# Side-chain edits at the interface of an antibody Fv with NrdH-redoxin

The target was an archaeal NrdH-redoxin: MKILLYASPSDPWSDKAAKWLKKNKVEFEYLDVMDNHKLWIEVISKSNQLSTPVFDIDGKILVGFDEAQLSAVLT

The starting Fv, with its heavy (HC) and light (LC) chains each numbered sequentially, was: VH: QVQLLQSGAELVRPGASVTLSCKASGYDIAKHFMHWVKQTPVRGLDWIGAFILEEDFTASNQKVKGRAILTADKSSSTAYMELRSLTSEDSAVYYCTRGFLDFDSAVWGTGTTVTVSS VL: DVLMTQTPLSLPVSLGGQASISCRSSQSLLMTPGGSLLEWYLQKPGQSPKLLIYKASNRASGVPDRFSGSGSGTDFTLKISRVETEDLGVYYCFQNNILPFTFGGGTKLEIK

All structures and outcomes reflect a computational model's view of the interface, and none was measured in the laboratory.

## Antibody loops around the target's I41 and I44

Our calculations indicated that HC F57M disfavored complex formation relative to the starting design, which served as the first template. In CDR-H2, HC F57 had rested against target helix residues I41 and I44, whereas the variant could not be placed reliably. A flexible methionine probably covered these branched side chains less well than a flat ring.

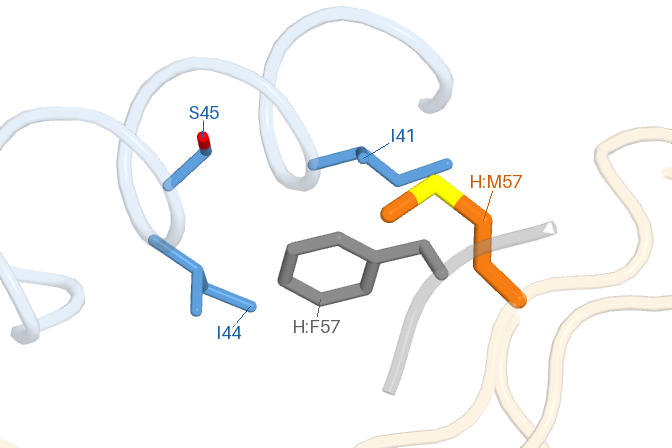
HC F57M near target I41, I44 and S45, with the old side chain in gray, the new one in orange and target residues in blue. These views use one predicted model apiece and draw its polar contacts as dashes; the discussion ignores those that don't recur across predictions.

Binding was next examined for HC I52Q with LC L99Y, and the prediction was a loss. HC I52 had only grazed target H37 and I41, while LC L99, in CDR-L3, had contacted target I44 and N48 and shared a backbone hydrogen bond with N48. No dependable pose emerged, and either the polar glutamine or the bulky tyrosine could have been responsible.

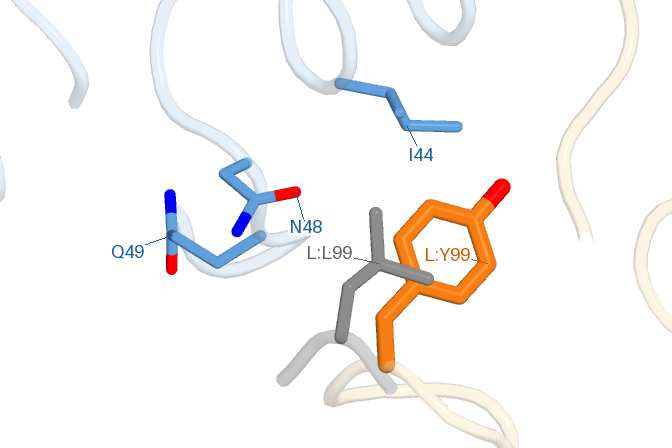
LC L99Y beside target I44, N48 and Q49.

Under HC F33L and LC P33Y, predicted affinity fell. HC F33, in CDR-H1, had lain against target I41, and LC P33, in CDR-L1, against target S8 and D11. The variant's placement was uncertain, so the effects of removing an aromatic ring and replacing a rigid proline could not be traced.

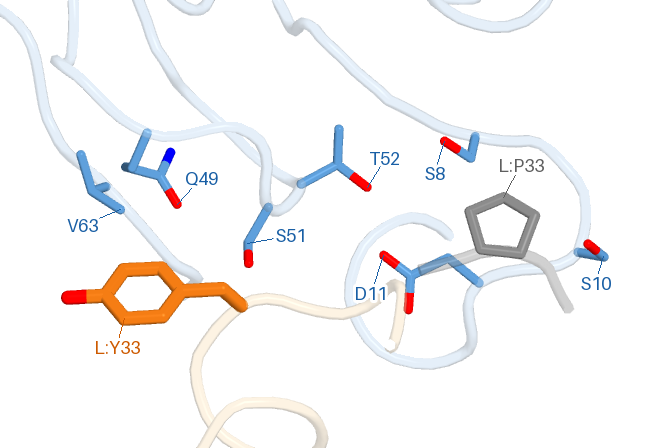
LC P33Y laid onto the earlier design's pose, with target S8, S10, D11, Q49, S51, T52 and V63.

## The target's L50–S51 loop and H37

The calculations indicated that LC L37F favored complex formation, and this variant became the template. Both leucine and phenylalanine at this CDR-L1 position contacted target L50. The broader ring may have covered that hydrophobic side chain more fully, although the pose also shifted, so the benefit need not have been local.

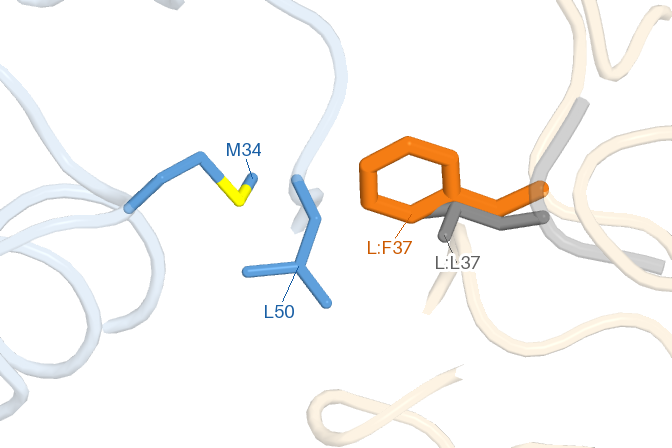
LC L37F with target M34 and L50.

For HC F33L with LC N97E, the computed result was a large loss in binding. HC F33 had contacted target I41, and LC N97, in CDR-L3, had hydrogen-bonded to target S51 and, backbone to backbone, to L50. The variant had no reliable pose. Glutamate is longer, charged and lacks asparagine's side-chain donor, which could have disrupted this pairing, but HC F33L may also have contributed.

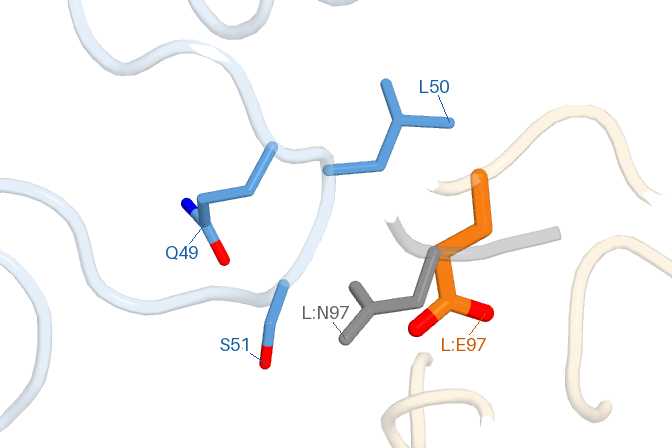
LC N97E beside target Q49, L50 and S51.

With HC I52Y and LC M31F, modelled affinity rose, and both edits were carried forward. HC I52 had leaned on target H37, whereas tyrosine hydrogen-bonded to it and lay against both H37 and I41. LC M31 had brushed target S51 and V63, and phenylalanine found no consistent partner. The contacts pointed to the tyrosine, whose hydroxyl and ring suit a histidine beside an isoleucine, though neither edit was tested alone.

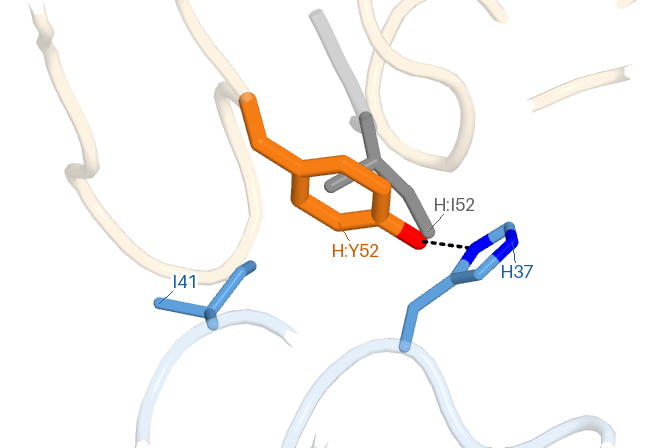
HC I52Y with target H37 and I41.

## Aromatic contacts and the CDR-L1 edge

Our calculations indicated that HC F103L with LC P33S disfavored association, so the template was retained. Neither residue at HC 103, in CDR-H3, engaged the target persistently. LC P33 had touched target D11, while serine instead met target W13 and formed a backbone hydrogen bond to it. Added loop flexibility may have outweighed that bond, but the contacts alone did not explain the result.

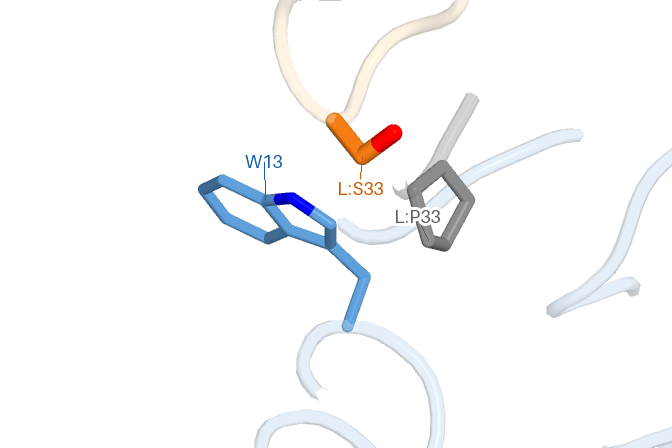
LC P33S near target W13, with the old binder laid onto the new pose.

When binding was examined for LC F101L, the prediction was a loss relative to the template. The CDR-L3 phenylalanine had pressed against target L50, which the smaller leucine scarcely reached. Elsewhere, LC F31 gained contact with target V63 and G64, and LC P33 exchanged its D11 contact for a backbone hydrogen bond to target W13. These additions apparently did not compensate for the missing ring.

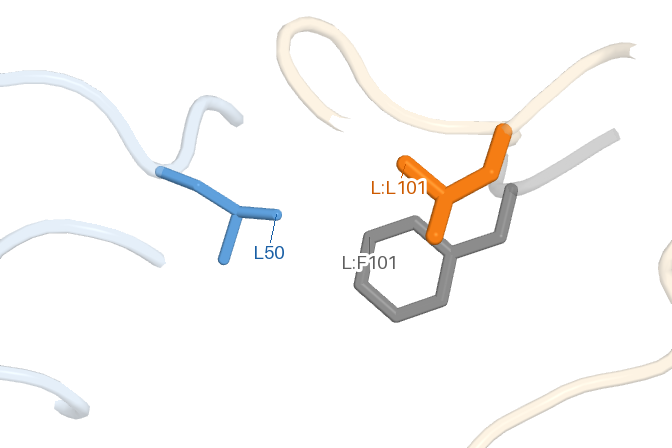
LC F101L next to target L50.

Under HC Y52W and LC P33I, predicted affinity declined. Tryptophan still covered target H37 and I41 but lacked the tyrosine's hydrogen bond to H37. At LC 33, contact moved from target D11 to P12 and W13. Either the missing bond or the altered loop could have accounted for the decline.

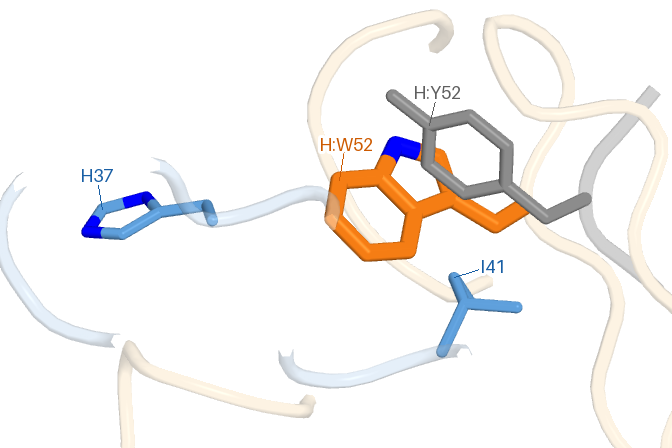
HC Y52W against target H37 and I41.

The model indicated that HC F57Y disfavored complex formation. Tyrosine preserved the contacts with target I41 and I44. LC N97 gained hydrogen bonds to the backbone of target L50 and S51, while LC P33 lost touch with target D11. These changes offered no clear explanation, although a hydroxyl may have been costly to bury at so nonpolar a site.

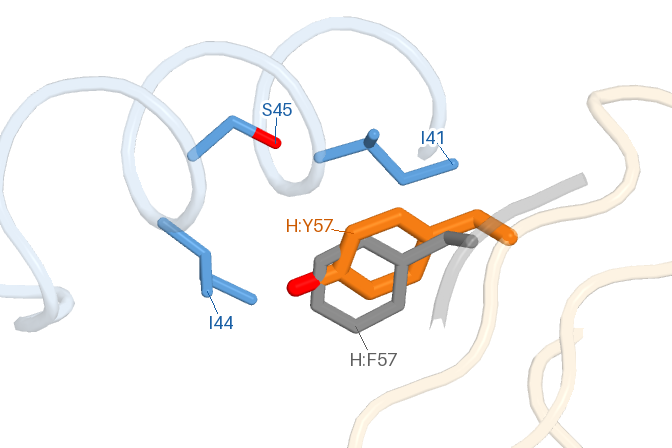
HC F57Y with target I41, I44 and S45.

## Positions supporting CDR-L1 and CDR-L3

Binding was examined for LC G35S, and the predicted gain made it the new template. Neither glycine nor serine held a lasting target contact. However, LC L30 gained a backbone hydrogen bond to target S51, LC F31 reached target M34, and LC N97 bonded to the backbone of target L50. Serine may have acted indirectly, by restricting CDR-L1 to a suitable shape.

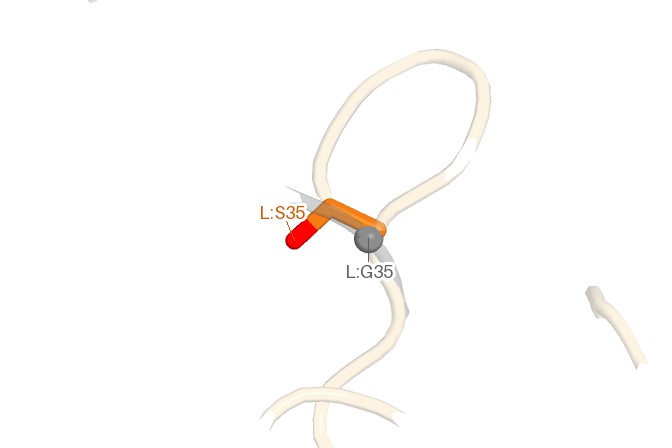
LC G35S, with no target residue close enough to be drawn.

With LC F31M and LC N96L, computed affinity went up, and both edits were kept. LC F31 had rested on target M34, whereas the restored methionine only skimmed M34 and D11. Asparagine and leucine at LC 96 each lay at the fringe of target L50, and HC F103 lost a contact with target W40. The contacts did not account for the improvement, which could not be assigned to either edit.

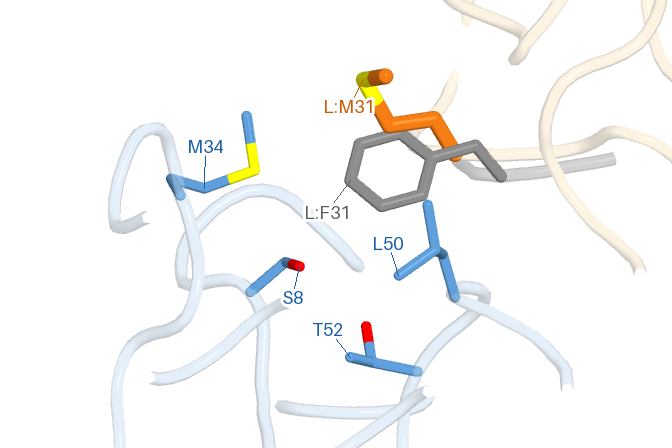
LC F31M with target S8, M34, L50 and T52.

## The heavy chain along the target's helix

Our calculations indicated that HC Y52W with HC L101E strongly disfavored complex formation. HC Y52 had hydrogen-bonded to target H37 and covered H37 and I41, while HC L101, in CDR-H3, had contacted target L50. The variant could not be positioned with confidence. A carboxylate beside a leucine would be costly to desolvate, and this plausibly added to any penalty from the tryptophan.

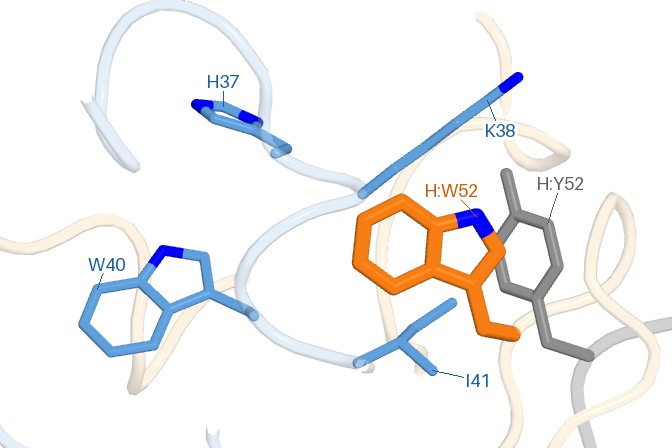
HC Y52W among target H37, K38, W40 and I41.

For HC Y52E with LC P33R, predicted binding fell far below that of the template. Glutamate kept the hydrogen bond to target H37 and the contacts with H37 and I41, while arginine met target W13 and F65 instead of proline's partner, P12. The pose shifted. HC K31 gained a backbone hydrogen bond to target H37, HC E55 a salt bridge to K38, and HC F103 a contact with M34. However, LC L30 and LC N97 lost hydrogen bonds to the target's L50–S51 segment, which probably mattered more.

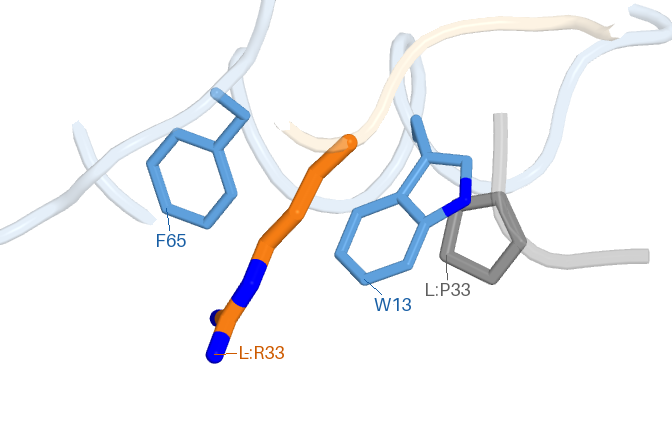
LC P33R near target W13 and F65, with the old binder laid onto the new pose.

Under HC E55Y and HC F103W, predicted affinity increased, and both edits were adopted. Like the glutamate before it, the CDR-H2 tyrosine lay against target K38 and I41, where a ring may better suit the hydrocarbon portions of both residues. Tryptophan reached target W40, which HC F103 had not held consistently, and HC K31 gained a backbone hydrogen bond to target H37. Either edit could have supplied the benefit.

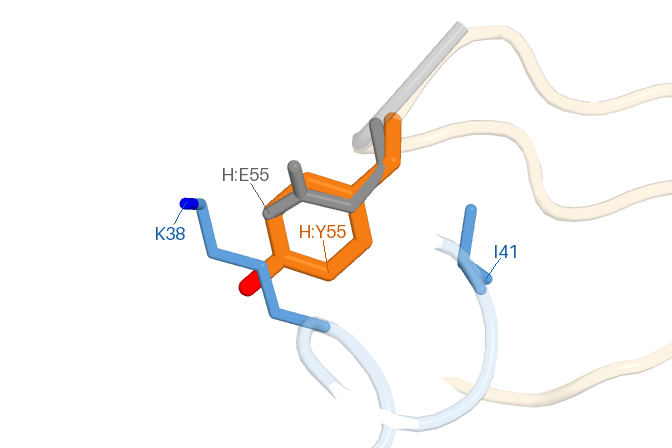
HC E55Y with target K38 and I41.

## The assembled interface

This variant was the best overall, with a confidently modelled interface and far better predicted binding than the start. It carried HC I52Y, E55Y and F103W together with LC G35S, L37F and N96L.

Its sequence was: VH: QVQLLQSGAELVRPGASVTLSCKASGYDIAKHFMHWVKQTPVRGLDWIGAFYLEYDFTASNQKVKGRAILTADKSSSTAYMELRSLTSEDSAVYYCTRGFLDWDSAVWGTGTTVTVSS VL: DVLMTQTPLSLPVSLGGQASISCRSSQSLLMTPGSSFLEWYLQKPGQSPKLLIYKASNRASGVPDRFSGSGSGTDFTLKISRVETEDLGVYYCFQLNILPFTFGGGTKLEIK

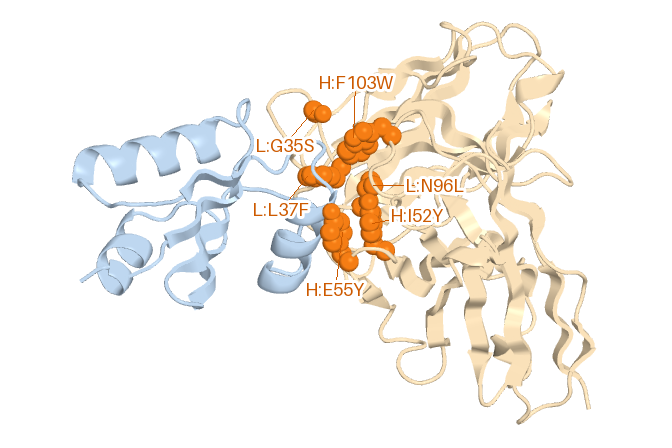
The final complex, with the target in pale blue, the binder in pale orange and side chains that differ from the start as orange spheres.

Along the target's helix, the predictions favored aromatic side chains: HC F33 and Y52 over H37 and I41, HC Y55 over K38 and I41, HC F57 over I41 and I44, and HC W103 against W40. Only HC 57 was tested in isolation, and there phenylalanine was preferred to both methionine and tyrosine. At HC 52, the favored residue combined a ring with a hydrogen bond to target H37.

At the target's N48–S51 loop, the predictions favored hydrogen bonds from LC N97 and the backbones of LC L30 and L99, surrounded by hydrophobic side chains. These included LC F37 and HC L101 against target L50, and LC F101, which ultimately rested on target I44. Serine was preferred to glycine at LC 35 despite making no steady contact itself.

The predictions argued against shrinking LC F101. More tentatively, since these edits came only in pairs, they argued against replacing LC P33 or HC F33 and against placing glutamate at HC 52, HC 101 or LC 97. New contacts at the periphery were not enough in variants that loosened the modelled hold on target L50 and S51.